Researcher: The target is a WYL domain-containing protein from Pseudomonadota: MPTKILLEAIARKNCIEAVYNRSAVKLAPHILYTRHGEIYLDAVTMAREGKPPREVKIGSFKVTGLSEVALAPDGFRTQPVFEPEAERYAGVTLFAIEP

The starting minibinder is: MSKKKELKKKFDKYFNALIDYQSDIIDSFAKDKKEALKKLESEKALGFLEILDLMKDPEVRELNKEAVKQFKKGLKNISKAIKA

The two are predicted to dock like this:
Amino acid sequence: MPTKILLEAIARKNCIEAVYNRSAVKLAPHILYTRHGEIYLDAVTMAREGKPPREVKIGSFKVTGLSEVALAPDGFRTQPVFEPEAERYAGVTLFAIEP
Amino acid sequence: MSKKKELKKKFDKYFNALIDYQSDIIDSFAKDKKEALKKLESEKALGFLEILDLMKDPEVRELNKEAVKQFKKGLKNISKAIKA
Repeated sequence: MPTKILLEAIARKNCIEAVYNRSAVKLAPHILYTRHGEIYLDAVTMAREGKPPREVKIGSFKVTGLSEVALAPDGFRTQPVFEPEAERYAGVTLFAIEP
Repeated sequence: MSKKKELKKKFDKYFNALIDYQSDIIDSFAKDKKEALKKLESEKALGFLEILDLMKDPEVRELNKEAVKQFKKGLKNISKAIKA
């Protein structure tokens, strides 16, 4: 499980590169939390198969579904689409980005 | 300038130790909440004690105060999630 890289990326505000659902992604990770006994990462997709997204939105990624996870040199700022007070994070947050 | 760079490197080393500590707890939580709680209650983690010692230096404390605050908040959150 790539927990150490994900924590580092959240704390340092670095993107990560990974494979998810057989697609190469670059993510801006914002929060780790639990959902139905599984660990999830909510992150903004910065690129998919090397192409920038058409819209900026937060996605939910099952951490066990992320493979080939590596810290990227790219930094990011906390994205406005991230709502840290959203009900899905209440009481189940493990680690969250700071503003 | 060289001294400031060395202080940052020293704190980054201890910061990485705190990441290691929290990631180990989170990995344990994924398997067994009881084991995660045991690790969370351990105050003998070397990186944590070294961070406290380092925080006595006002210059290091100021440079890294937000990161330390984030990690303290993270430990509190993990504790809450284990007990939920």

Modeller: All structures and outcomes here are computed predictions, not measurements.

Researcher: Does making F29I and A67I in the binder strengthen binding?

Modeller: Yes, predicted binding strengthens, and this mutant becomes the baseline. In helix 1, I29 only grazes target T34 and L94, where F29 rested. Nearby, binder A30 reaches target I39 and binder D27 reaches target M1, though binder D12 loses its salt bridge to target R12. Position 67, in helix 4, has no steady contact either way. Removing the ring may let helix 1 settle closer, but neither substitution can be credited alone.

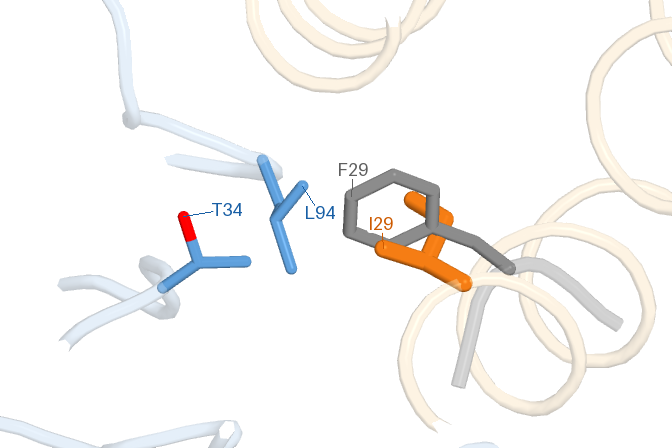
F29I beside target T34 and L94, with the old side chain gray, the new one orange and target residues blue. In every panel, a dashed line is a polar contact in that particular model; the discussion ignores those that don't recur across predictions.

Researcher: I'm deciding whether to order Q70K with A81L. Does it bind better or worse than the baseline?

Modeller: Far worse, by prediction. In helix 4, K70 still lies against target F95 and E98, but its hydrogen bond moves from the backbone of target A96 to that of A11. L81 contacts target V92 as alanine did, while binder N77 loses target T93. A long, charged lysine may sit poorly beside F95, though this pair cannot show that.

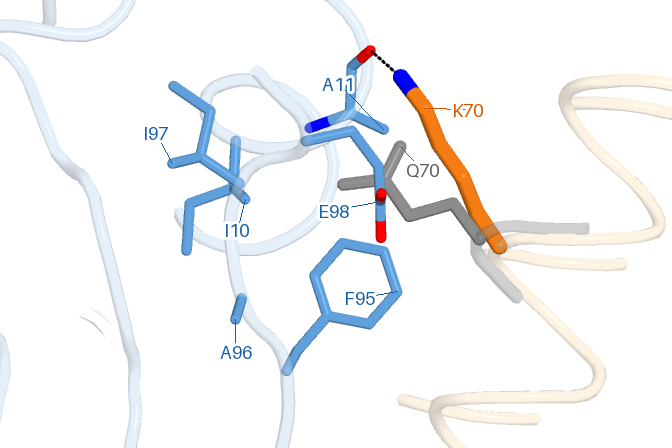
Q70K with target A11, F95, A96 and E98.

Researcher: Do F15Y and Q70R improve complementarity?

Modeller: No, modelled binding worsens sharply. In helix 1, Y15 adds contact with target E8 and a hydrogen bond to target R12. R70, like lysine, bonds to the target's A11 backbone instead of A96, and it also leaves F95. Both mutants suggest that a long positive side chain is unwelcome here, despite the acidic target E98 nearby.

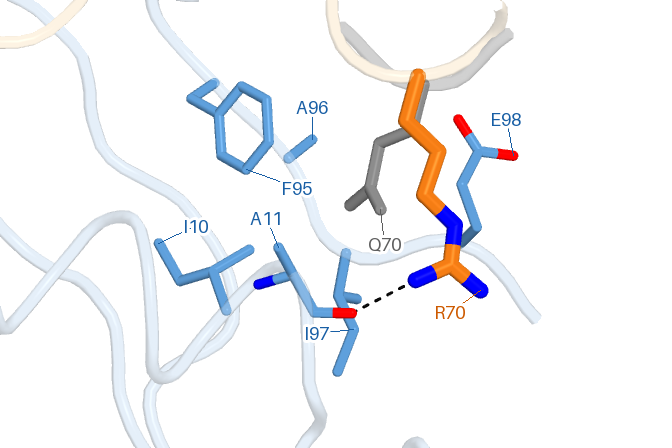
Q70R with target A11, F95, A96 and E98.

Researcher: Is Q22L an upgrade?

Modeller: Yes, a predicted upgrade, and the new baseline. Q22 in helix 1 only brushed target L7 and F95. Leucine packs against F95, and binder F15 gains target E8. A nonpolar side chain probably suits this hydrophobic patch better than an amide does.

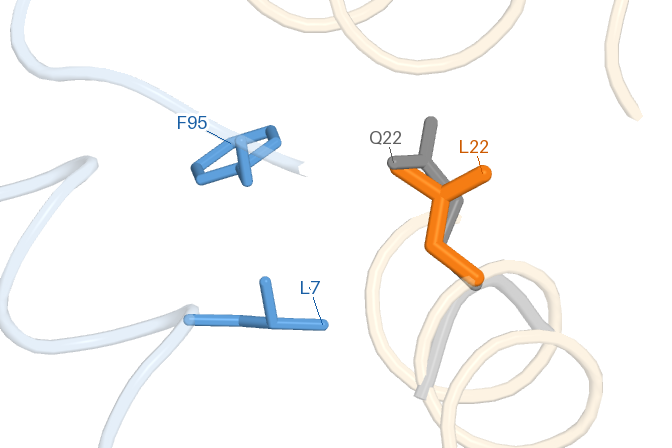
Q22L with target L7 and F95.

Researcher: Would F15Y alone be a step backward?

Modeller: Yes, computed binding worsens. F15 covers target E8, A11 and R12, whereas tyrosine keeps only R12, and binder Q70 loses target A11. The added hydroxyl may be hard to accommodate against this target helix.

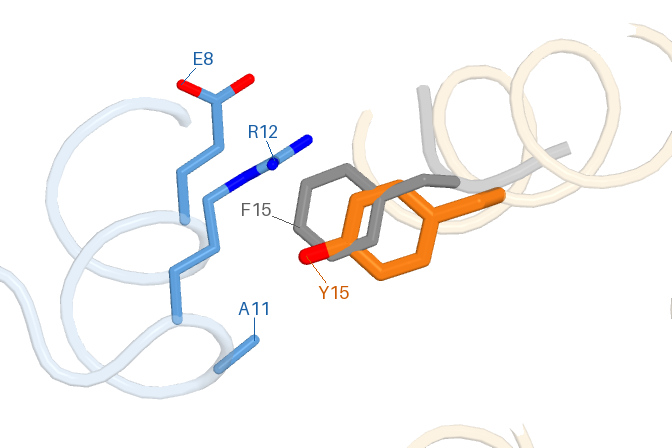
F15Y with target E8, A11 and R12.

Researcher: Do D12Y and L22I make this a better binder?

Modeller: No, a worse one in the prediction. D12 in helix 1, paired with target R12 again in this baseline, gives way to a tyrosine with no steady contact. I22 meets target L7 instead of F95, perhaps because it branches closer to the backbone than leucine. Either change could be responsible.

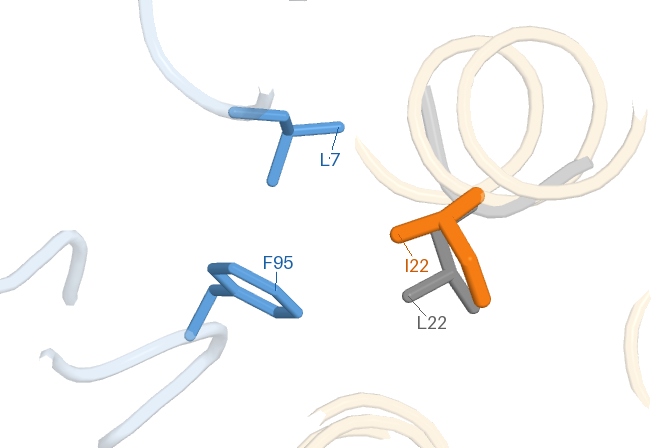
L22I with target L7 and F95.

Researcher: Do E66L and Q70A strengthen binding?

Modeller: Yes, binding is predicted to strengthen, so both join the baseline. E66 in helix 4 had no steady contact, while leucine rests against target E98. A70 gives up the hydrogen bond to target A96 and only skims that area, and binder F71 loses target A11. So that bond appears dispensable. Removing a negative charge near E98 may help, as may less bulk at 70, but their shares are unknown.

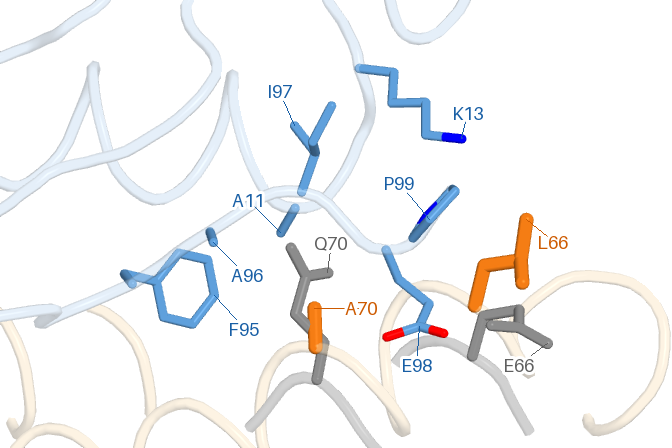
Q70A and E66L with target A11, F95, A96 and E98.

Researcher: If I order S23A, should I expect better or worse binding?

Modeller: Neither, it's predicted to be about the same, so serine stays. Both residues sit against target T3 and K4 from helix 1, suggesting the hydroxyl adds little.

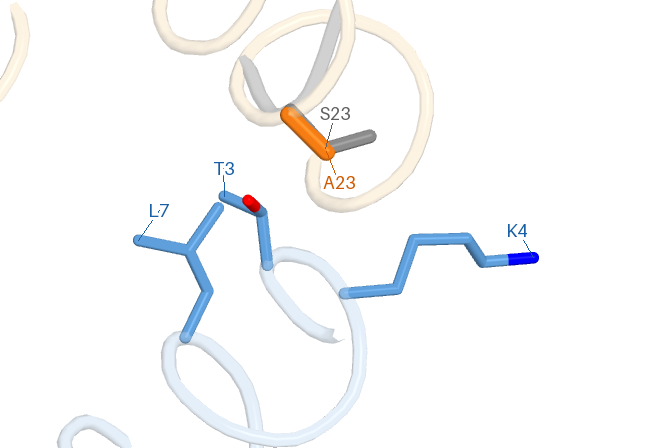
S23A with target T3, K4 and L7.

Researcher: Does D12N improve complementarity?

Modeller: No, modelled binding is essentially unchanged. The salt bridge to target R12 becomes a hydrogen bond, so a neutral polar partner seems adequate.

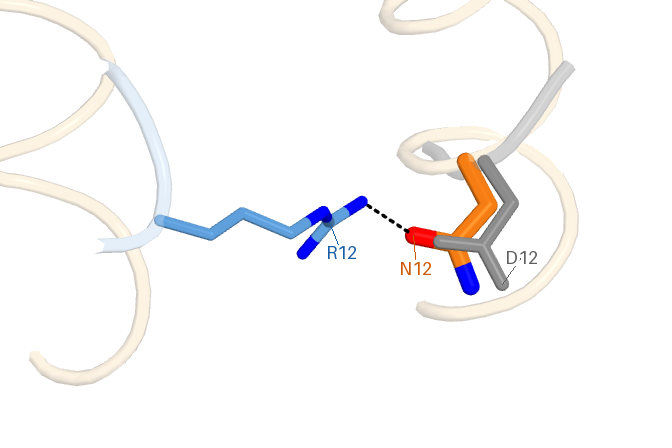
D12N with target R12.

Researcher: Is A70S with A81T an upgrade?

Modeller: No, a sideways move by prediction. S70 meets target F95. T81 keeps target V92, adds L94 and hydrogen bonds to the target backbone at G91 and T93. Those bonds may merely replace ones to water, which would explain the lack of gain.

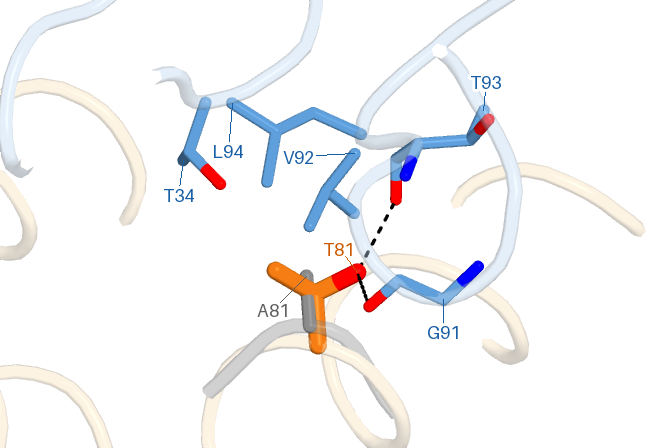
A81T with target G91, V92, T93 and L94.

Researcher: Would I19V be a step backward?

Modeller: No, the prediction is more like standing still. Valine in helix 1 keeps the contacts with target K4 and L7, and binder F71 regains target A11. The shorter hydrophobic side chain apparently suffices.

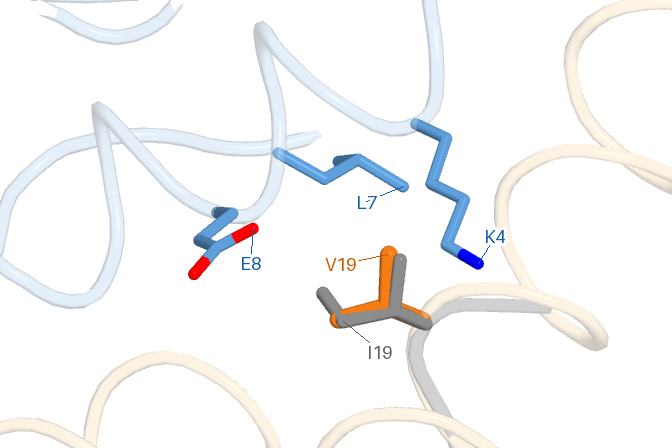
I19V with target K4, L7 and E8.

Researcher: Does F71L make this a better binder?

Modeller: No, it's expected to be no different. Leucine in helix 4 still packs against target F95, so an aromatic ring seems optional. Binder D20 picks up contact with target K4, and binder I67 with target R12, without evident benefit.

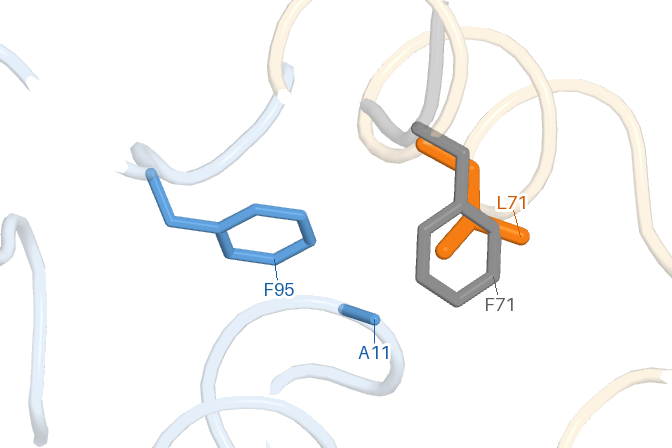
F71L with target A11 and F95.

Researcher: Does A84T strengthen binding?

Modeller: No, predicted binding stays about the same. This is the binder's last residue, and either side chain only grazes target G91.

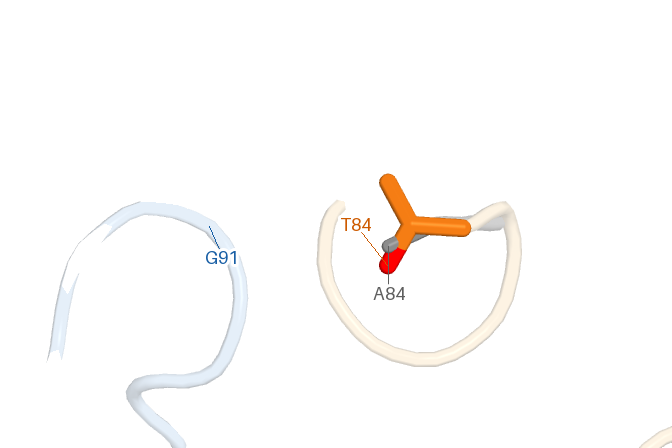
A84T with target G91.

Researcher: What about ordering D27R? Better or worse than the baseline?

Modeller: Neither, the computed result is about level. Arginine in helix 1 contacts target M1 and T3 but lacks aspartate's hydrogen bond to T3. Binder S23 bonds to T3 instead, possibly compensating, while binder I26 loses touch with it.

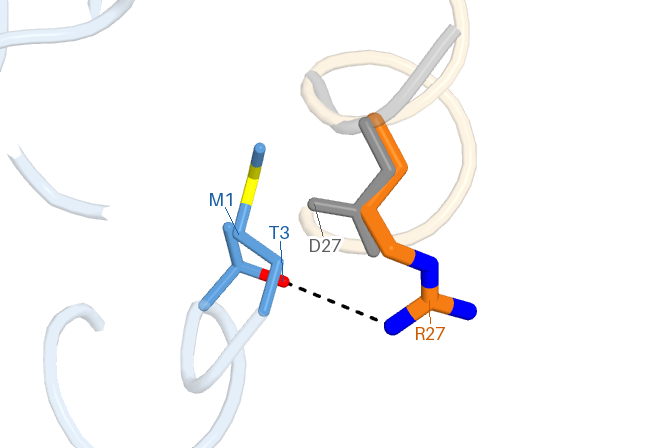
D27R with target M1 and T3.

Researcher: Does D12T improve complementarity?

Modeller: No, binding is predicted to hold steady, although threonine loses target R12 altogether. The salt bridge therefore seems to contribute little. That casts suspicion on L22I in the earlier pair, though tyrosine's bulk at 12 could also have mattered.

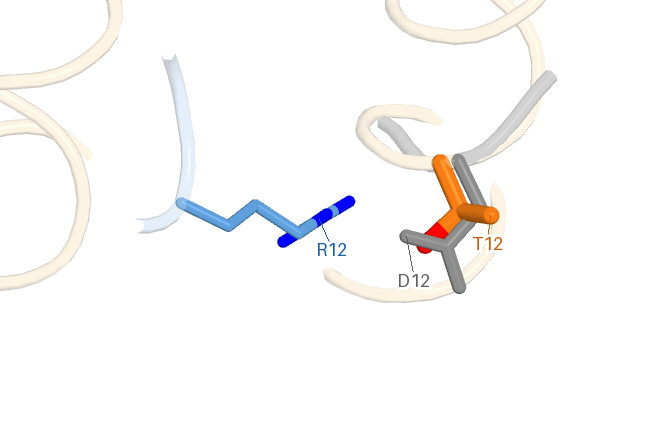
D12T with target R12.

Researcher: Is A81L alone an upgrade?

Modeller: No, it's modelled as a sideways move. Leucine keeps target V92, and binder N77 again loses target T93. This points to Q70K as the likely cause of the earlier large drop, although the baseline has since changed.

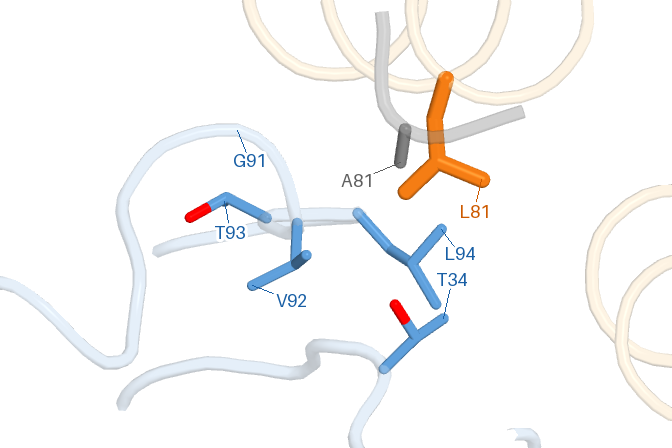
A81L with target G91, V92, T93 and L94.

Researcher: Would K69R be a step backward?

Modeller: No, predicted binding stands still. Both residues lie against target E98 from helix 4, and both are long and positive, so the swap probably changes little.

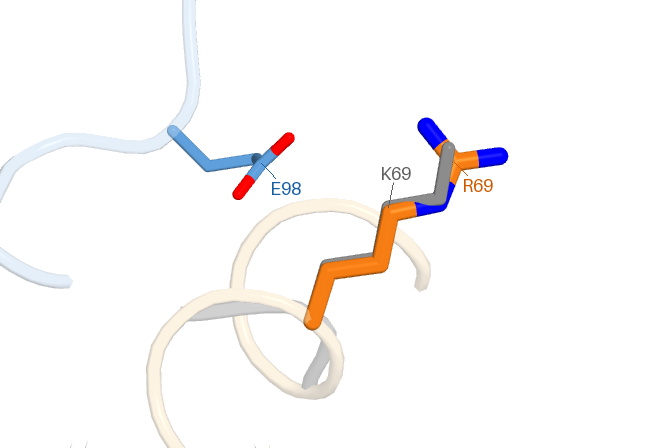
K69R with target E98.

Researcher: Which design is best overall?

Modeller: The one carrying Q22L, F29I, E66L, A67I and Q70A. It is predicted to bind far better than the start, with a confidently modelled interface. Its sequence is: MSKKKELKKKFDKYFNALIDYLSDIIDSIAKDKKEALKKLESEKALGFLEILDLMKDPEVRELNKLIVKAFKKGLKNISKAIKA

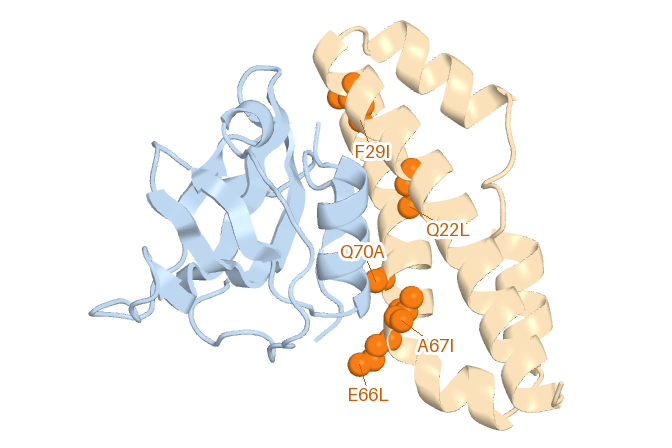
The final complex, with the target pale blue, the binder pale orange and side chains that differ from the start as orange spheres.

Researcher: What does this target want from a binder?

Modeller: The predictions favor two helices presenting a largely hydrophobic face. In helix 1, binder F15, I19 and I26 cover the target helix from T3 to R12, with I26 also reaching target I39 and L94. In helix 4, binder F71, I78 and A81 meet target F95, L94 and V92, while L66, K69 and K73 surround target E98.

They favor phenylalanine at binder position 15, leucine at 22 and a small residue at 70. Isoleucines at 29 and 67, and leucine at 66, are supported only as parts of pairs. Aliphatic side chains suffice at 19 and 71, and positions 23, 27, 81 and 84 tolerate the changes tried.

They argue against tyrosine at 15 and, from paired substitutions, against lysine or arginine at 70 and possibly isoleucine at 22. Extra hydrogen bonds at 81 and the salt bridge at 12 bring little predicted benefit, so nonpolar fit around target L7, A11, L94 and F95 looks like the better priority.